# Nanobody variants against D-beta-hydroxybutyrate dehydrogenase

Target, D-beta-hydroxybutyrate dehydrogenase from Planctomycetia: MLLQKTALITGAASGIGAEIAKTLYNDGCHIVIADLNEPEFLAELSNSSQKISYIPTDLSDQTDCQALVDRAIQEFGAVDILVNNAGFQHISSVEDFPESVWEKMMQVMLTAPFLLTKHVFPGMKRKQWGRIINMGSIHSHVASLNKAGYTAAKHGLVGLTKSIALEGGPYQITANVVCPAYVRTPLVEKQIESQAEALGISSEEVESQVFLKASATGKIIEPVEVAEIVRYLCSDLAKSVTGACWTIDGGWTAQ

Starting nanobody binder, numbered sequentially along the chain: EVQLVESGGGLVQAGGSLRLSCAASGFTLEDYENDWYRQAPGKQRVVVASIDRGGYLMYSNSVKGRFTISRDNAKNTVYLQMNSLKPEDTAVYYCAAINDSDFSDSYIKYWGQGTQVTVSS

Computed backbone of the complex, before any changes:
Amino acid sequence: MLLQKTALITGAASGIGAEIAKTLYNDGCHIVIADLNEPEFLAELSNSSQKISYIPTDLSDQTDCQALVDRAIQEFGAVDILVNNAGFQHISSVEDFPESVWEKMMQVMLTAPFLLTKHVFPGMKRKQWGRIINMGSIHSHVASLNKAGYTAAKHGLVGLTKSIALEGGPYQITANVVCPAYVRTPLVEKQIESQAEALGISSEEVESQVFLKASATGKIIEPVEVAEIVRYLCSDLAKSVTGACWTIDGGWTAQ
Amino acid sequence: EVQLVESGGGLVQAGGSLRLSCAASGFTLEDYENDWYRQAPGKQRVVVASIDRGGYLMYSNSVKGRFTISRDNAKNTVYLQMNSLKPEDTAVYYCAAINDSDFSDSYIKYWGQGTQVTVSS
């Protein structure tokens, strides 16, 4: 039970971030959703006993990062839980990778988690409690061709998290990375459908041949599985879990 | 059938503006990364602007501040507003849509046929 905690979640208008938001909301949290896009589910969760708010945020803009935390504190009194989930992919060979795209990827997926942590950390120290969850990926440990920007940011996030964990430990602040493989989001489902059409094969064949090739369990991860790891890491029972990388990948990286 | 169709190219004087359109059929553009590329005579095709699936905008250094990419999801169309055009912007402009499976080495990329932009001095 995370009753009365305030969670700030980036990239939470859809996908994994939205499921995390819903899971923490159902556990008693007030929720701040930071995203370029307004979440469609916001009206479904509104009630009189808990607050859920959307703050339009461009995480590639450093002034937006500070303003986001300031507004969350103004509206909710604190940020107790920070979930850094925003990210995007760009496919390019190393030599053709546009420098401006590289810079924006680093800004959104690595610098923004640092800036948001910087701005929430003093309040967490004063309260002697905090939880920072950085959404990594199996690309925090391994790589794929033509995905250098994403891989660099996701690996870098592991290092950042370890530093935050060491500094937060004396103040009952934990920081951890959650590293999923493919999660069954609307985006992934649409990718499966599009590739099935393009390749002339069934969606089931796309899942097995493209998405689950390295998976030992042979199943796409459900969003609730990831959200429950986040919920556990935010609980008081996880007070000794810090600086860790929590992989949920169906065995992908065990080999 | 998946299609991307560019329009809006033409001849323009230096300092002028053009607006390129790329209409998609057979898939939802919002679910893809949407890119504008250009290919000048004798050169490789290079990206100049991108909008990702979450709405983040990216530009090459050569066009930043002059070009604006945007997407109208209701019309399933991506645009490139090109201002302060220079002769070096002369190229065939292509739109692309990329569906990426994140952790595999494979992805799907659709291309338009291209539209010529010529900037006279």

All structures and binding outcomes here are computed predictions, not measurements.

1. The starting binder takes L to I at position 57 and D to P at position 100. In CDR2, the L57 backbone hydrogen-bonds to target K104. In CDR3, D100 rests on target I91, forms a salt bridge with K147 and bonds through its backbone to Q191. The predicted consequence is that binding worsens sharply, so the start remains the running best. The variant cannot be placed reliably on the target. Proline may distort CDR3, though its effect is not separated from the isoleucine's.

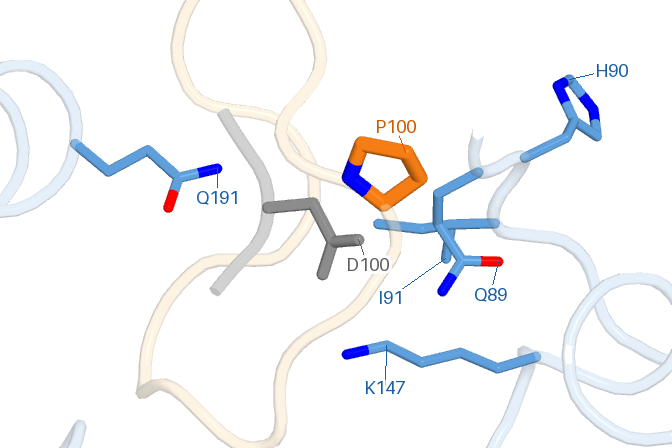
D to P at position 100, overlaid on the earlier pose near target I91, K147 and Q191, with the old side chain gray, the new one orange and target residues blue. Here and below, any dashes link polar atoms that lie close in one sampled model; the text follows the consensus of the predictions, so the two can differ.

2. The mutations are S to Y at position 101 and D to W at position 105. Binder S101 lies against target Y182 and F211, while D105 touches target L145 and hydrogen-bonds to its backbone. After these changes, the binder shows a large loss in predicted affinity relative to the running best. No dependable binding mode emerges, perhaps because CDR3 lacks room for one or both rings.

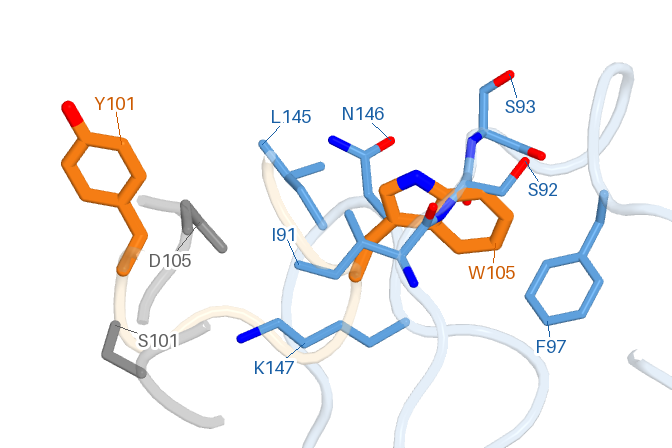
S to Y at position 101 and D to W at position 105, with target I91, L145 and K147.

3. This trial makes R to V at position 53 and D to S at position 100. Binder R53 rests on target L187, and D100 contacts target I91, K147 and Q191. With this pair, modelled binding gets better, and the variant becomes the running best. V53 only grazes L187, binder S100 keeps the I91 and Q191 contacts, and binder I108 reaches target S194. The salt bridge to K147 appears dispensable, possibly because burying the aspartate costs as much as the pairing returns.

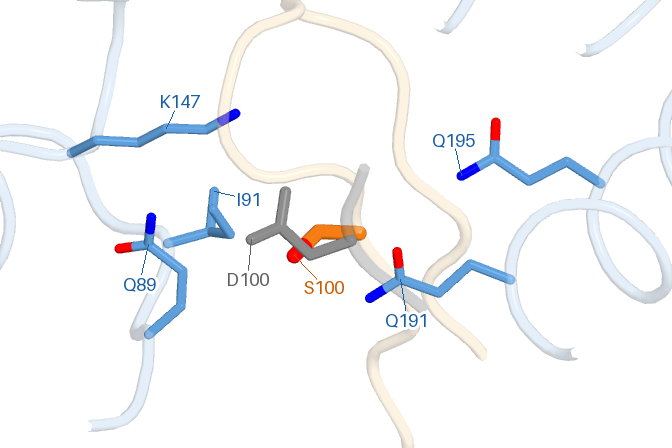
D to S at position 100, with target I91, K147 and Q191.

4. The binder takes D to E at position 31 and D to R at position 105. In CDR1, D31 forms a salt bridge with target K190, while D105 lies against target L145. Once both are introduced, the predicted interaction weakens greatly, and the binder's placement is uncertain. The charge reversal at 105 is the likelier cause, since glutamate preserves the charge at 31.

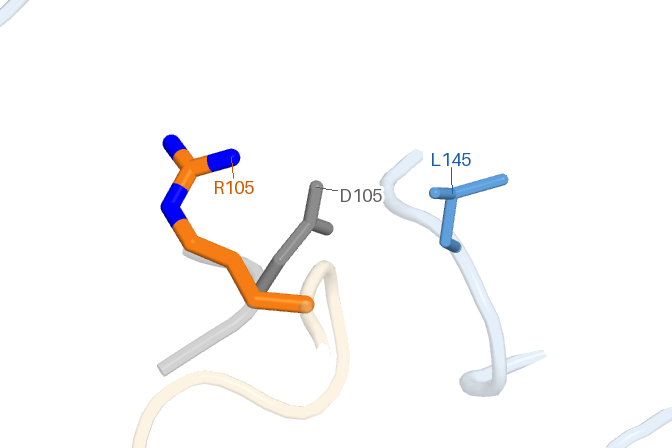
D to R at position 105, overlaid on the earlier pose beside target L145.

5. CDR1 receives E to Y at position 33 and D to T at position 35. E33 hydrogen-bonds to target H90, which D35 only brushes. The computed result is that binding worsens severely. There is no trustworthy complex to inspect, but replacing a histidine's acidic partner with a bulky ring may be costly.

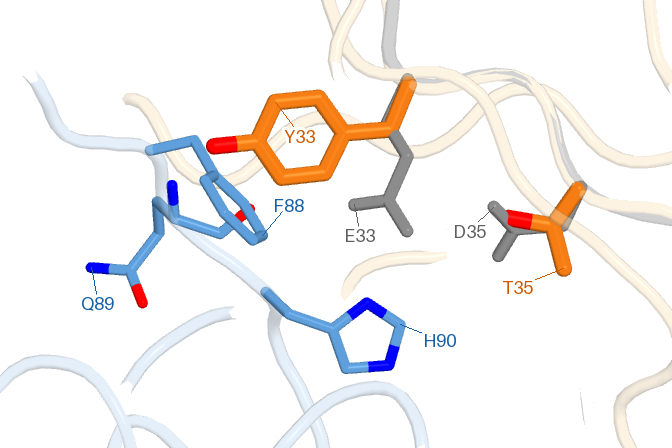
E to Y at position 33 and D to T at position 35, with target F88, Q89 and H90.

6. The mutations are Y to R at position 56 and D to E at position 102. Binder Y56 sits among target L36, F88 and V108 and hydrogen-bonds to the target's L59 backbone. The D102 backbone bonds to target K147 and Y182. After these changes, expected affinity falls far below the running best, with no reliable pose. Arginine probably suits that hydrophobic patch poorly, and the longer glutamate may also crowd CDR3.

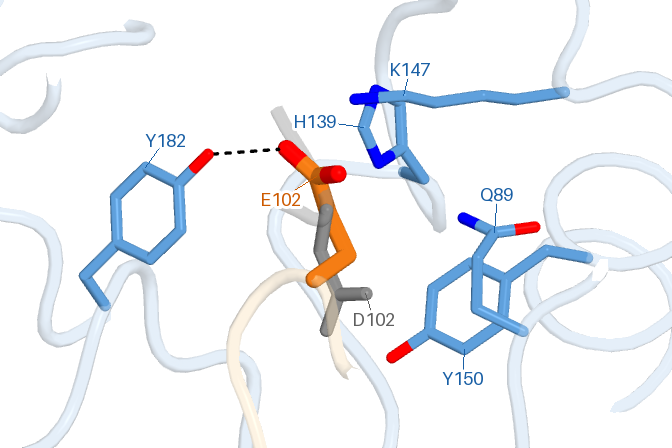
D to E at position 102, with target K147, Y150 and Y182.

7. CDR3 receives S to Y at position 100 and S to I at position 106. Binder S100 contacts target I91 and Q191, and S106 hydrogen-bonds to target Q195. When it comes to this pair, predicted binding stays about where it was, and neither mutation is kept. Y100 adds a hydrogen bond to the target's Q89 backbone, and I106 trades Q195 for target V210. Binder Y56 loses its bond to target L59, so gains and losses may cancel.

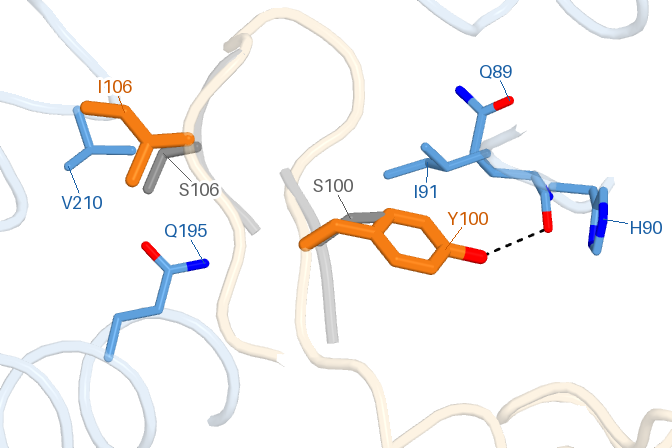
S to Y at position 100 and S to I at position 106, with target Q89, I91, Q195 and V210.

8. CDR2 receives G to T at position 54 and M to L at position 58. The G54 backbone bonds to target N37, and M58 touches target V101. Once these are introduced, the modelled interaction persists at about the same strength, and the running best stands. L58 also reaches target F88 and K104, but T54 loses the N37 bond, which may offset the added packing.

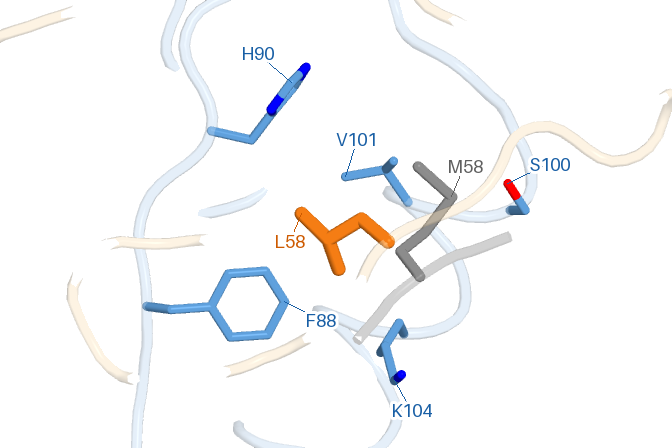
M to L at position 58, with target F88, V101 and K104.

9. This trial makes N to S at position 99 and F to G at position 103. Binder N99 touches target Q191. F103 fills a pocket of target S137, I138, H139, A181, Y182 and W252, with backbone bonds to S144 and Y182. The predicted consequence is that binding worsens greatly. No clear docking arrangement remains, plausibly because glycine leaves the pocket empty and loosens the loop.

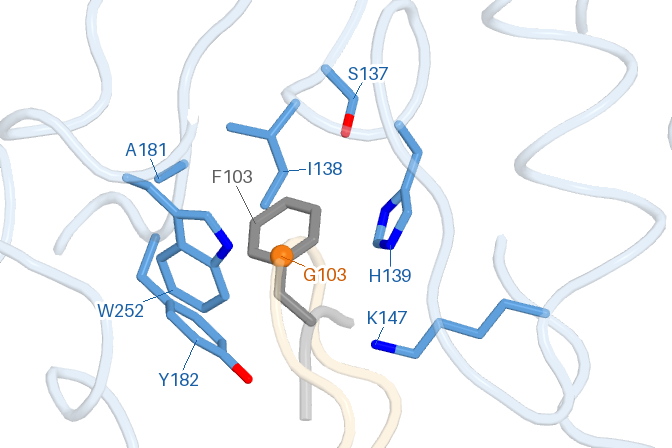
F to G at position 103, with target I138, H139, Y182 and W252.

10. The binder takes D to P at position 102 and F to V at position 103. The D102 backbone bonds to target K147 and Y182, and F103 occupies the neighbouring pocket. After these changes, the binder shows a loss in predicted affinity relative to the running best. P102 rests on target Y150. V103 reaches most of the pocket but loses target S137 and the bonds to S144 and Y182, suggesting that valine only partly replaces the ring. Proline may contribute too.

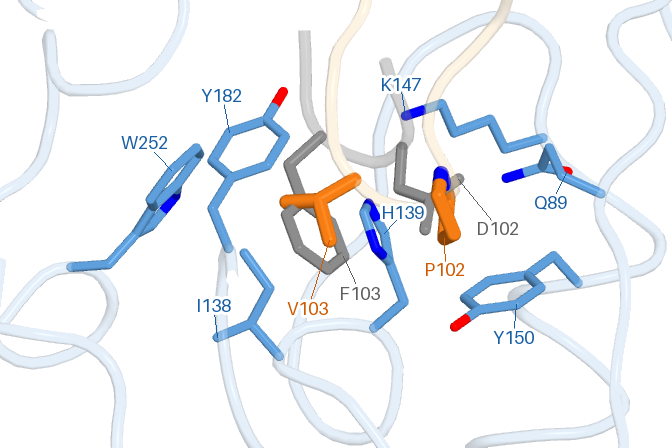
D to P at position 102 and F to V at position 103, with target Y150, Y182 and W252.

11. The mutations are D to L at position 52 and Y to D at position 59. Binder D52 lies against target F88, and the Y59 backbone bonds to target S100. With this pair, computed binding gets better, and both join the running best. Both contacts persist, while binder D102 gains a hydrogen bond to target Y150 and binder S104 meets target V210. Leucine is probably a better neighbour for F88 than a charged group, though position 59 may share the credit.

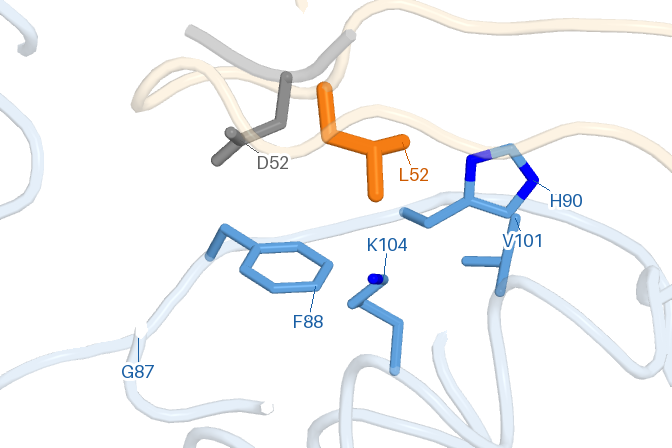
D to L at position 52, with target F88, H90 and V101.

12. This trial makes L to F at position 52 and D to E at position 105. Binder L52 touches target F88, and D105 touches target L145 and bonds to its backbone. Once these are introduced, the predicted interaction strengthens greatly, giving a new running best. F52 spans target F88, H90 and V101, E105 keeps the L145 contacts, and binder framework residue N61 gains hydrogen bonds to target S100. The ring likely covers this patch more fully, and glutamate may reach L145 more comfortably.

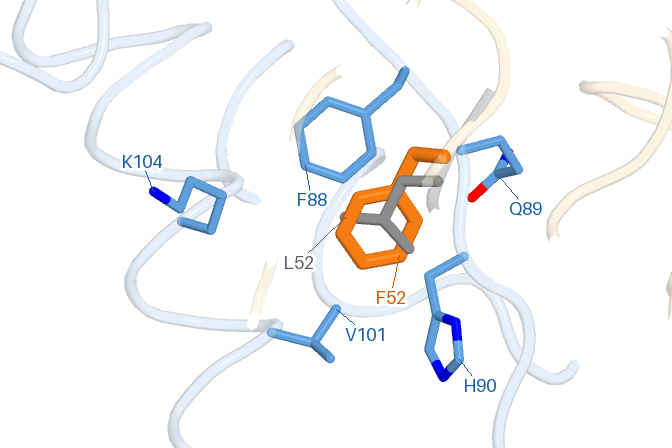
L to F at position 52, with target F88, H90 and V101.

13. CDR3 receives S to R at position 100 and S to P at position 101. Binder S100 contacts target I91 and Q191. S101 touches target F211 and hydrogen-bonds to Y182 and, through its backbone, K147. After these changes, expected affinity drops below the running best. R100 bonds to the I91 backbone but loses Q191, and P101 keeps its packing without its hydrogen bonds. Proline has neither a hydroxyl nor a backbone NH, which may explain part of the loss.

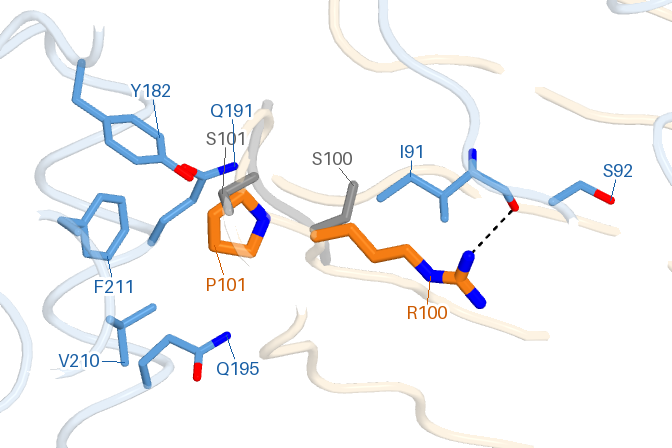
S to R at position 100 and S to P at position 101, with target I91, Y182, Q191 and F211.

14. The binder takes V to I at position 53 and E to I at position 105. V53 rests on target L187, and E105 touches and hydrogen-bonds to target L145. When it comes to this pair, modelled binding gets worse, and neither is kept. I53 still meets L187, but I105 finds no lasting partner, pointing to the lost L145 contacts as the likely cause.

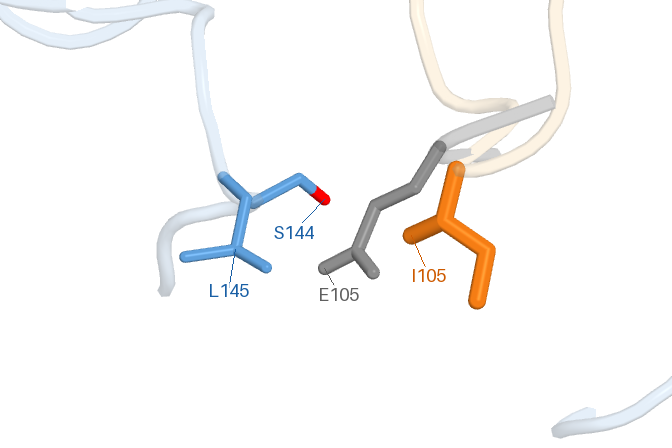
E to I at position 105, with target S144 and L145.

15. The mutations are D to L at position 31 and Y to V at position 107. Binder D31 forms its salt bridge with target K190, and Y107 lies on target I91. The predicted result is that binding roughly holds, leaving the running best in place. L31 touches K190 without the charge pairing, and V107 meets target I91, S92 and N146. The binder shifts, parting its F52 from target H90 and losing its N61 bonds, so the new contacts may merely compensate.

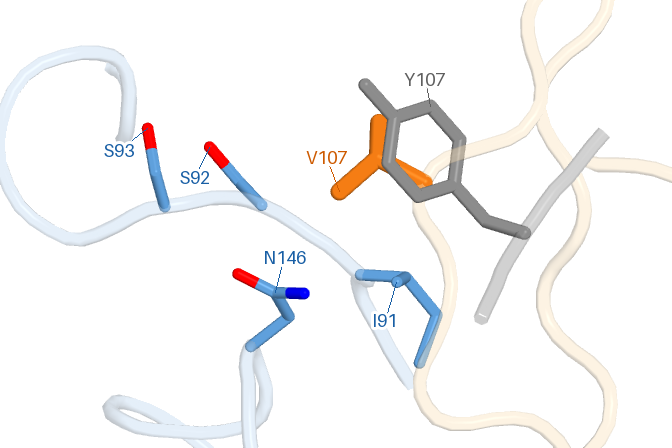
Y to V at position 107, with the old binder overlaid on the new pose near target I91, S92 and N146.

16. CDR3 receives S to M at position 100 and E to Y at position 105. Binder S100 contacts target I91 and Q191, and E105 bonds to the target's L145 backbone. Once both are introduced, the computed interaction weakens greatly, and neither is kept. M100 adds packing against target Q89 and H90, while Y105 only skims target S144 and L145. Losing the acid may matter again, but the contacts do not explain the size of the drop.

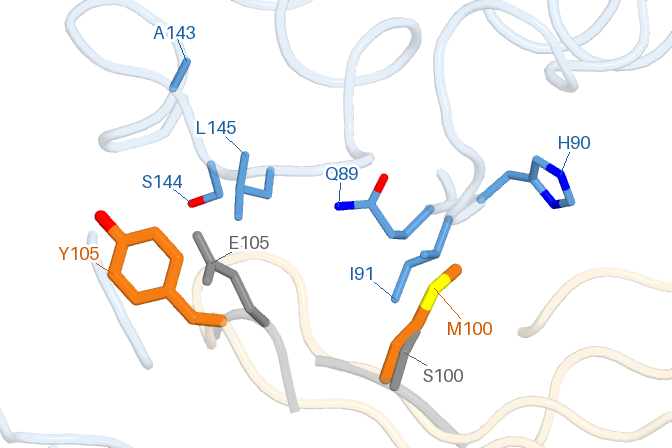
S to M at position 100 and E to Y at position 105, with target Q89, H90, I91 and L145.

The best design overall comes from trial 12. It carries F52, V53, D59, S100 and E105 and is predicted to bind far better than the start, with a confidently modelled interface.

Its sequence is: EVQLVESGGGLVQAGGSLRLSCAASGFTLEDYENDWYRQAPGKQRVVVASIFVGGYLMDSNSVKGRFTISRDNAKNTVYLQMNSLKPEDTAVYYCAAINSSDFSESYIKYWGQGTQVTVSS

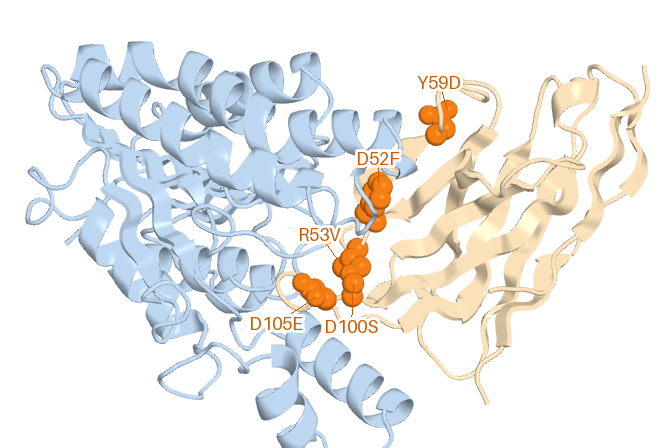
The whole final complex, with the target pale blue, the binder pale orange and side chains that differ from the start as orange spheres.

The predictions favor aromatic side chains at two sites on this target. In CDR2, binder F52 and Y56 cover the largely hydrophobic surface around target F88, and in CDR3, F103 fills the pocket lined by target I138, Y182 and W252. Around these, they favor hydrogen-bonding residues: serine at binder 101 for target Y182, aspartate at 102 for target Y150, glutamate at 33 for target H90, and an acid at 105 beside target L145. Serine suffices at binder 100, and the salt bridges to target K147 and K190 appear optional.

Predicted binding suffers in variants that shrink binder F103, put arginine at 56, replace E33 or S101, remove the acid at 105, or place proline at 100, 101 or 102. Because every trial pairs two mutations, each of these single-position preferences is an inference.